# Binder Notebook: A Three-Helix Minibinder on a HigB-Family Toxin

The target is a HigB-family toxin from a type II toxin-antitoxin system, from the PVC group of bacteria; the sequence used may be one domain of it. The binder is a 65-residue minibinder with three helices. Every structure and outcome below was computed, not measured: these are plausible predictions from a structural model, and no experiment has checked them.

Target sequence: MRIIKEAFLVAAGREHPPAARHLEVWRTTVKAAAWRNLVDVRRSYPDTDAVKVRSGRQVLVFNVRRNDYRLIAAAHFNRQIVYTLRFMTHAEYSKDRWKETL

Starting binder sequence: MSEDELEQLGWMFKDMKEDVIEILRERAAESGSEDEEEVERLIRRIRSLSLSDWDELERIFDELE

Computed backbone of the complex, before any changes:
């Protein structure tokens, strides 16, 4: 699938150095993938959640570096696009404030 | 394309517009004010794009990365 924005992943890894190599693996995995639905996503990342945010859009939440971080992305399976939206610690994610700006 | 798929694509189109505008403003700030009028003209063009202009917006994004 195509990743928009790959630069987001670089910036996220700079902000959170322990996550940088795990974000690189995620990037490589997604670029090689041809996910058709959430079932396919969960074959690669079993703990991925689909979450409805304030706007009413559905986003995917990936665990990064075990339970330490969350990567929020939107997917359009027919166009084979993944759009990177947010990256944060588990603690920040659990506050649910990220849902308000999506 | 279903209504849900079209709506999801609409959200991504909005995200991409905002990101392109941010990149253009960052570049203008780095180069000083010399290109400010041209940058603002391009921002106005991007804001006027509709979802049917997806390929044009994606091409602009690709040229900026």
């Amino acid at each position: 699938m195509r990743i928009i924005k790959e630069a987001f992943l670089v910036a996220a890894g700079r902000e959170h150095p322990p996550a940088a190599r795990h974000l690189e693996v995620w990037r490589t995995t997604v670029k090689a993938a041809a996910w058709r639905n959430l079932v396919d996503v969960r074959r690669s990342y079993p703990d991925t959640d689909a979450v409805k945010v304030r706007s009413g859009r559905q986003v995917l939440v990936f665990n990064v570096r075990r339970n330490d971080y969350r990567l929020i992305a939107a997917a359009h399976f027919n166009r084979q696009i993944v759009y990177t939206l947010r990256f944060m610690t588990h603690a920040e994610y659990s506050k649910d404030r990220w849902k308000e700006t999506l | 394309m279903s209504e849900d798929e079209l709506e999801q694509l609409g959200w991504m189109f909005k995200d991409m517009k905002e990101d392109v505008i941010e990149i253009l403003r960052e570049r203008a700030a780095e180069s000083g004010s010399e290109d400010e009028e041209e940058v603002e003209r391009l921002i106005r063009r991007i804001r006027s794009l509709s979802l049917s202009d997806w390929d044009e917006l994606e091409r602009i994004f690709d040229e900026l990365e």

The chemical problem is a mixed surface. Target residues R2, K5, R57 and R79 bring positive charge, while I4, A74, A75, I81, V82, Y83 and L85 offer greasy or aromatic surface, with H76 among them. A binder has to answer both characters at once. In the starting model, helix 1 of the binder did most of this work. Its M12 lay against target A74, A75, H76, I81 and Y83, its D15 paired with R57, and its D19 paired with K5. Helix 3 added W54 against target R79 and I81, F61 against I4 and K5, and the acids D55, E58 and D62 facing arginines. This design was the first template, and each round below tested a swap, or a pair of swaps, on the template of the moment.

## Round 1: E5A + M16K

Together, these two helix 1 swaps were predicted to weaken binding by a large margin, so the template stayed as it was. In the template, binder E5 hydrogen-bonded to target N78 and, through its backbone, to H76. Binder M16 rested on target Y83 and also made a backbone hydrogen bond to it. With both swaps in place, the model found no placement it could trust. A likely reason is that alanine has no polar group to offer N78, while lysine puts a charge where a nonpolar side chain had met an aromatic ring. The pair can't show which swap cost more.

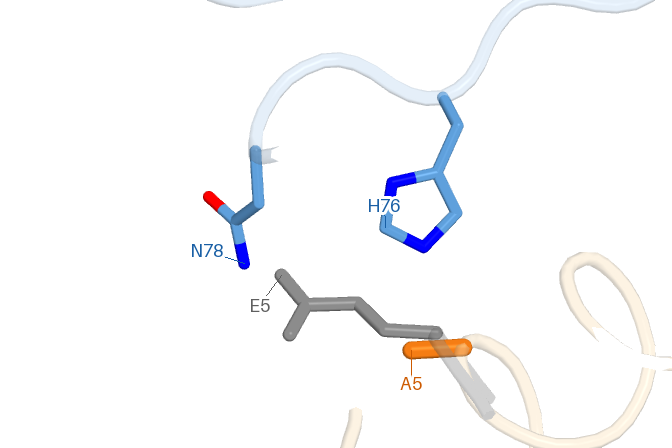
Close-up of E5A, laid onto the earlier design's pose, with the old side chain in gray, the new one in orange and target residues H76 and N78 in blue. Here and below, any dashes link polar atoms that lie close in one sampled model; a bond that most other predictions lack is treated as absent in the text.

## Round 2: E5D + W54F

This pair was predicted to strengthen binding plainly, and it became the new template. Binder D5, on helix 1, kept the backbone hydrogen bond to target H76 and the side-chain one to N78, and added a side-chain hydrogen bond to H76. On helix 3, F54 still covered target R79 and I81, as W54 had. Aspartate keeps the acid and phenylalanine keeps an aromatic ring, which probably explains why the contacts survived. The gain belongs to the pair, since neither swap was tried alone.

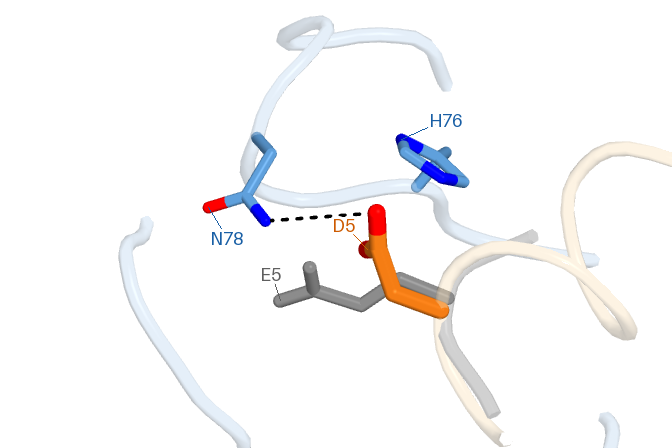
Close-up of E5D, with target residues H76 and N78.

## Round 3: I43V

Swapping I43 for valine was predicted to leave binding about where it was, and the template was kept. I43 sits on helix 2 of the binder, and neither it nor V43 had a lasting contact with the target. The swap also trims only one carbon from a nonpolar side chain, so a flat result is unsurprising.

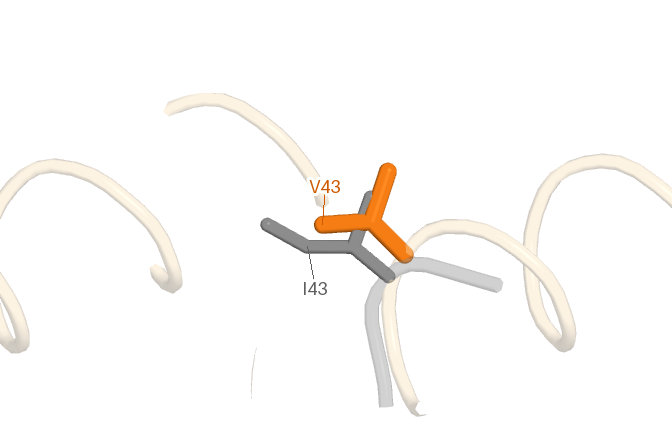
Close-up of I43V, where no target residue is close enough to be drawn.

## Round 4: D19E

This single swap on helix 1 was predicted to weaken binding severely, and the template did not change. Binder D19 had paired with target K5, rested against it, and hydrogen-bonded to Y83. Glutamate carries the same charge on a side chain one carbon longer, yet the model lost its grip on a reliable pose. Charge alone can't account for the loss. The extra length may have fitted poorly in this version of the interface, but without a dependable pose that stays a guess.

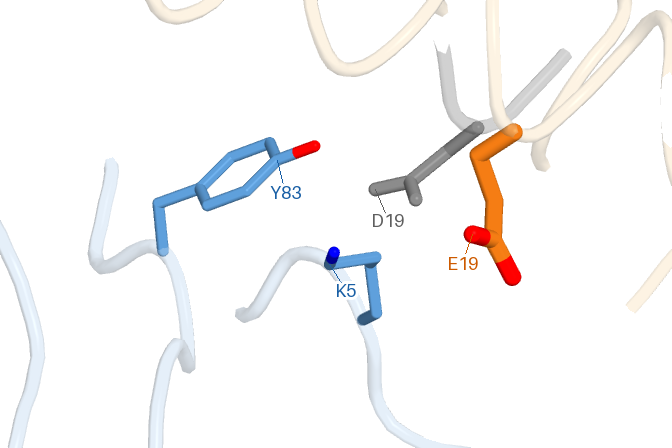
Close-up of D19E, with target residues K5 and Y83.

## Round 5: M12F

Phenylalanine at position 12 was predicted to weaken binding, by a plain rather than a drastic amount, and the template carried on unchanged. Binder M12 lies in the middle of the helix 1 contact, against target A74, H76, I81 and Y83. F12 touched all four and A75 as well. The contact list therefore doesn't explain the result. One possibility is that a rigid ring fills this spot less comfortably than methionine's flexible chain.

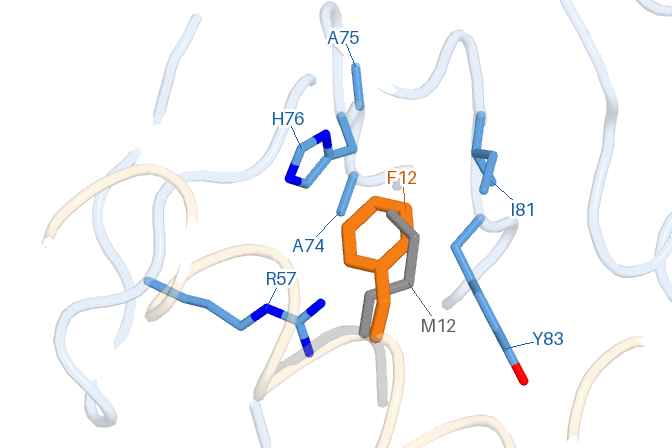
Close-up of M12F, with target residues R57, A74, A75, H76, I81 and Y83.

## Round 6: E63A

Removing the acid at position 63 was predicted to make essentially no difference, so the template was retained. E63 is on helix 3 of the binder but had no steady contact with the target, and A63 had none either. Losing a negative charge here seems to matter little, probably because it was not paired with any target residue.

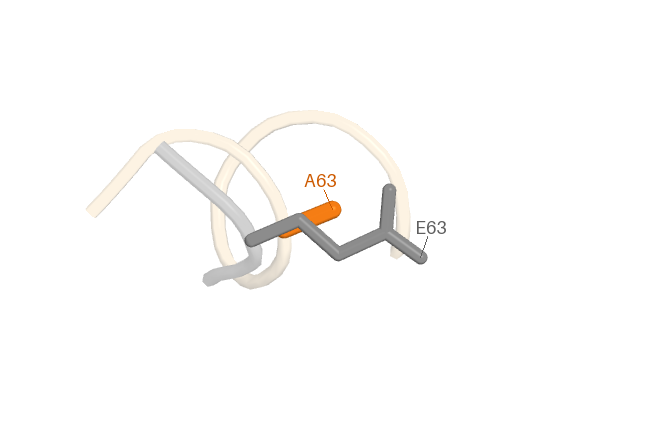
Close-up of E63A, where no target residue is close enough to be drawn.

## Round 7: D19L + E65P

The combination was predicted to weaken binding heavily, leaving the template in place. Binder D19 again supplied the salt bridge to target K5 and the hydrogen bond to Y83, while E65, in the loop at the binder's end, only grazed target A7. Neither new residue was placed with confidence. Leucine can't pair with a lysine's charge, which is the likelier source of trouble given how little E65 was touching, but the two swaps were not separated.

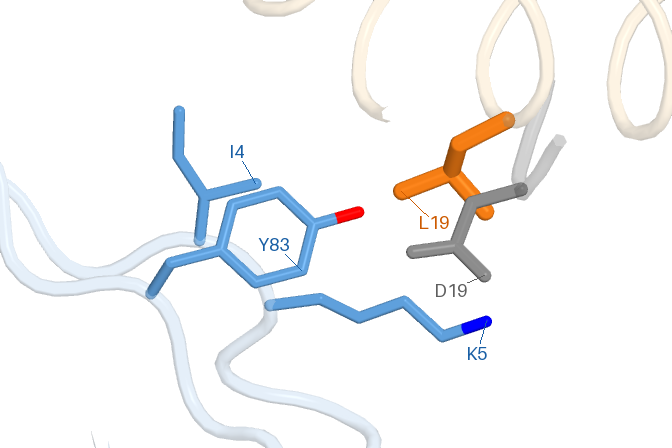
Close-up of D19L, with target residues I4, K5 and Y83.

## Round 8: M16Q

Glutamine at position 16 was, on its own, predicted to weaken binding by a wide margin, and the template held. Binder M16, on helix 1, had its side chain against target Y83 and its backbone hydrogen-bonded to the same residue. Glutamine is similar in size but polar, and the model could no longer settle on a pose. The simplest inference is that this position wants a nonpolar side chain beside the tyrosine.

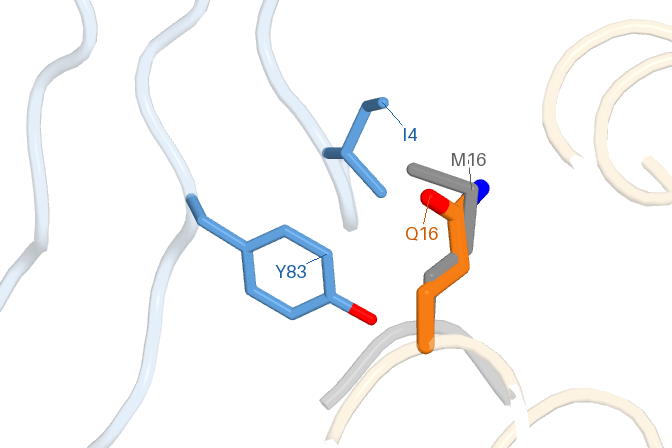
Close-up of M16Q, laid onto the earlier design's pose, with target residues I4 and Y83.

## Round 9: Q8Y

Tyrosine at position 8 was predicted to weaken binding plainly, and the template was not replaced. Binder Q8, on helix 1, had made only light contact with target Q58, A75 and H76. Y8 looked busier: it lay against target R57 and A74 and hydrogen-bonded to the backbone of Q58. Elsewhere, though, binder D15 lost its salt bridge with target R57, and M16 lost its backbone hydrogen bond to Y83. The bulkier ring may have gained its own contacts at its neighbors' expense.

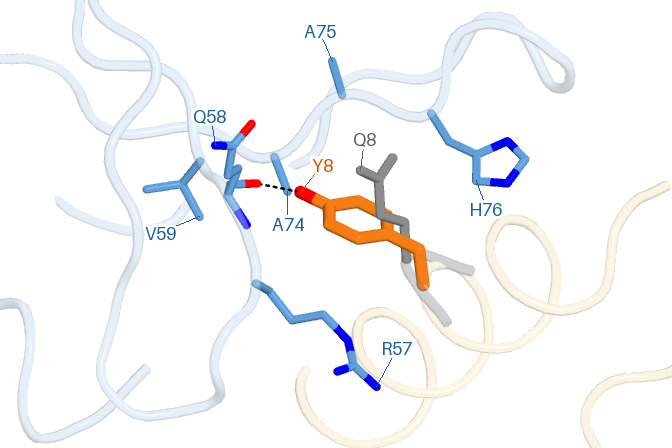
Close-up of Q8Y, with target residues R57, Q58, V59, A74, A75 and H76.

## Round 10: D5L + F54W

This pair was predicted to weaken binding greatly, and the template stood. Binder D5 had held target H76 and N78 through hydrogen bonds, and F54 had covered R79 and I81. Afterwards neither position had a trustworthy pose. Leucine's side chain can't hydrogen-bond, a probable part of the problem, but the effect of restoring tryptophan at 54 can't be separated from it.

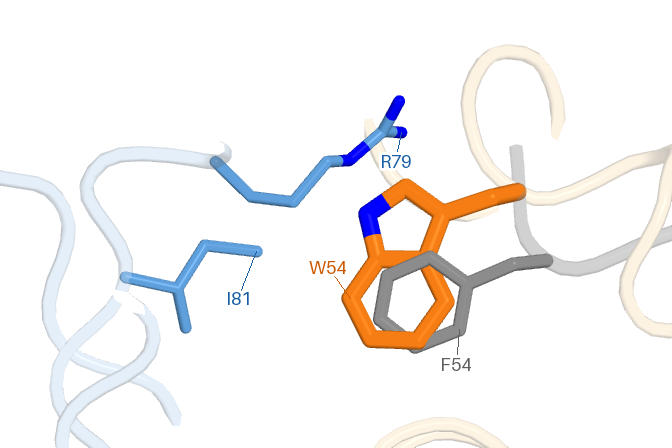
Close-up of F54W, with target residues R79 and I81.

## Round 11: F54T + F61M

Both swaps fall on helix 3, and together they were predicted to weaken binding strongly; the template remained. Binder F54 had covered target R79 and I81, and F61 had covered I4 and K5. No reliable pose came back. Threonine is small and partly polar, so it probably covers much less of that surface than a phenylalanine ring. How much F61M contributed is left open here.

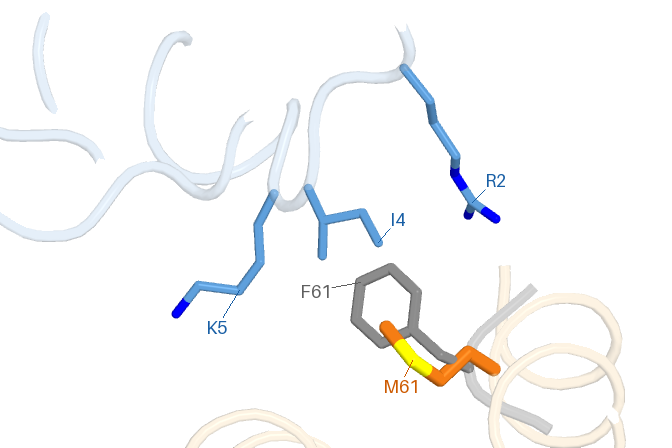
Close-up of F61M, laid onto the earlier design's pose, with target residues R2, I4 and K5.

## Round 12: D15L + E65Q

These swaps were predicted to strengthen binding by a large amount, and the design carrying them became the template. Binder D15 had paired with target R57 while touching Y83. L15 gave up that pairing, kept the backbone hydrogen bond to Y83, and lay against both Y83 and L85. Meanwhile binder E7 formed a salt bridge with R57, and Q8 hydrogen-bonded to the backbone of Q58 and A75. At the binder's end, Q65 settled against target A7. Some helix 3 contacts to R2 and R79 disappeared. A nonpolar side chain plausibly suits Y83 and L85 better than an acid, though the gain is shared with E65Q.

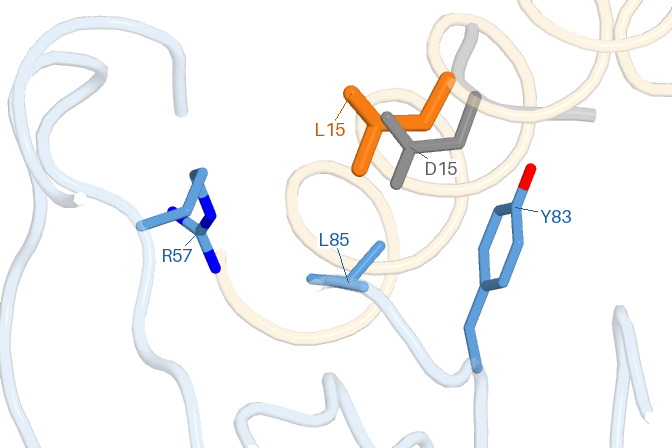
Close-up of D15L, with target residues R57, Y83 and L85.

## Round 13: F61M

Tried alone on the new template, this helix 3 swap was predicted to leave binding much the same, and the template was kept. Binder F61 had touched target I4, K5 and Y83; M61 kept only K5. The binder's D55 also lost its salt bridge with R79, while L15 picked up a contact with L102. Both side chains are nonpolar, which may be why the model tolerated the exchange.

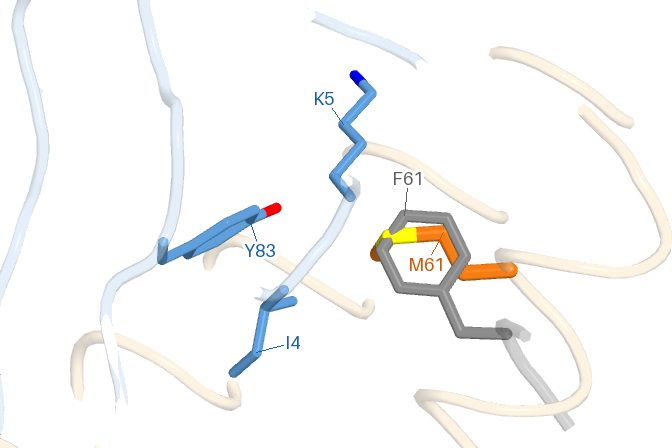
Close-up of F61M, with target residues I4, K5 and Y83.

## Round 14: D19E

The swap from round 4 was repeated, now with L15 nearby on helix 1. This time it was predicted to strengthen binding plainly, and it entered the template. Binder E19 kept the salt bridge with target K5 and added contact with I4, while the hydrogen bond to Y83 went. Binder W11 reached L85, M12 reached V82, and D5 lost hydrogen bonds to H76 and N78. The longer acid probably lets one side chain serve both the charge and the greasy surface. Why that paid off only on this template isn't settled by the contacts.

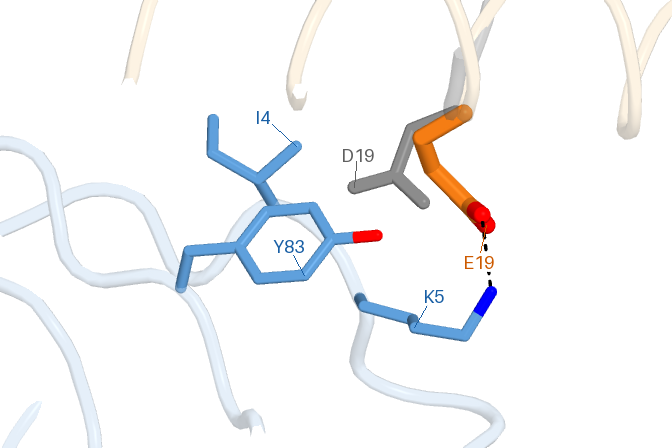
Close-up of D19E, with the old binder laid onto the new pose and target residues I4, K5 and Y83.

## Round 15: L9N + L15D

This helix 1 pair was predicted to weaken binding drastically, and the template was untouched. Binder L9 had lain against target H76 and R79, and L15 against Y83. Neither replacement gave a pose worth trusting. Both swaps trade a nonpolar side chain for a polar or charged one, the likely common fault, but their shares can't be divided.

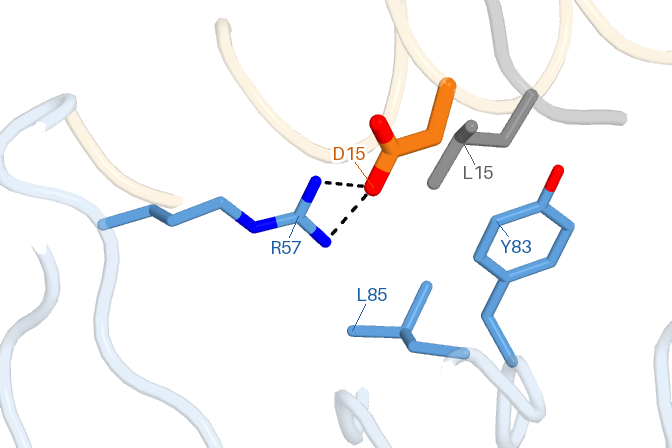
Close-up of L15D, with target residues R57, Y83 and L85.

## Round 16: E19D + F54W

Returning to the earlier side chains at both positions was predicted to weaken binding by a large margin, so the template survived. Binder D19 kept the salt bridge with target K5 and regained the hydrogen bond to Y83, but lost its contact with I4. On helix 3, W54 held I81 and gained I4 but let go of R79. Contacts from binder E7, W11 and M12 to target G56, L85 and V82 also vanished. The shorter acid's reduced reach may be part of the cause; the pair hides the rest.

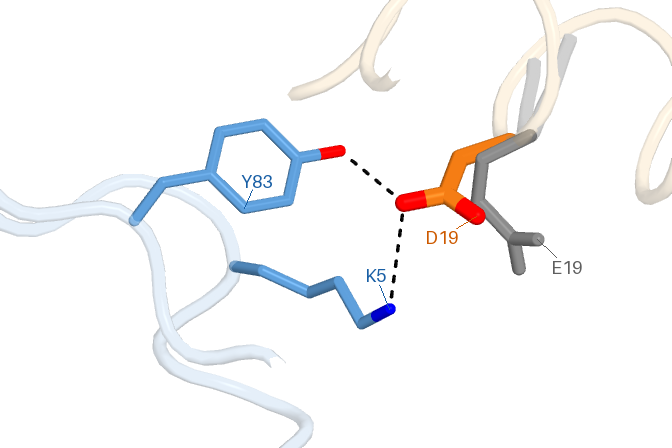
Close-up of E19D, with the old binder laid onto the new pose and target residues K5 and Y83.

## The best design

The best design is the template from round 14, carrying E5D, D15L, D19E, W54F and E65Q. Its binding is predicted to be far stronger than the starting design's.

Final binder sequence: MSEDDLEQLGWMFKLMKEEVIEILRERAAESGSEDEEEVERLIRRIRSLSLSDFDELERIFDELQ

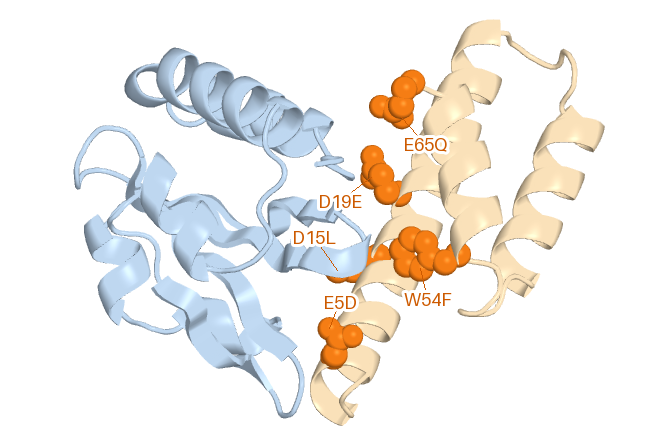
The whole final complex, with the target in pale blue, the binder in pale orange, and the side chains that differ from the start as orange spheres.

## What this target wants from a binder

The predictions favor a helix 1 that meets the target's strands with nonpolar side chains and its basic residues with acids. Binder M12, against target A74, A75, H76, I81, V82 and Y83, was preferred to phenylalanine. Position 16 favors methionine: glutamine alone was costly, and lysine failed within a pair. Leucine at 15 suits Y83, but its evidence comes only from paired swaps, as does that for leucine at 9, beside H76 and R79.

Position 19 calls for an acid to pair with target K5. Glutamate was favored once leucine stood at 15, but not with aspartate there, so the two positions should be chosen together. At position 5, an aspartate that can hydrogen-bond to H76 looks best, though every test there was paired. Glutamine at 8, which reaches the backbone of Q58 and A75, was preferred to a bulky tyrosine.

On helix 3, phenylalanine at 54 covers target R79 and I81; tryptophan and threonine fared badly there, always alongside another swap. Position 61 accepts phenylalanine or methionine. Binder D55, E58 and D62 pair with R79 and R2 in the final model, but were never varied. Positions 43 and 63, away from the target, offered little to gain from the swaps tried. What the predictions advise against is polar side chains facing Y83, and losing the acid that answers K5.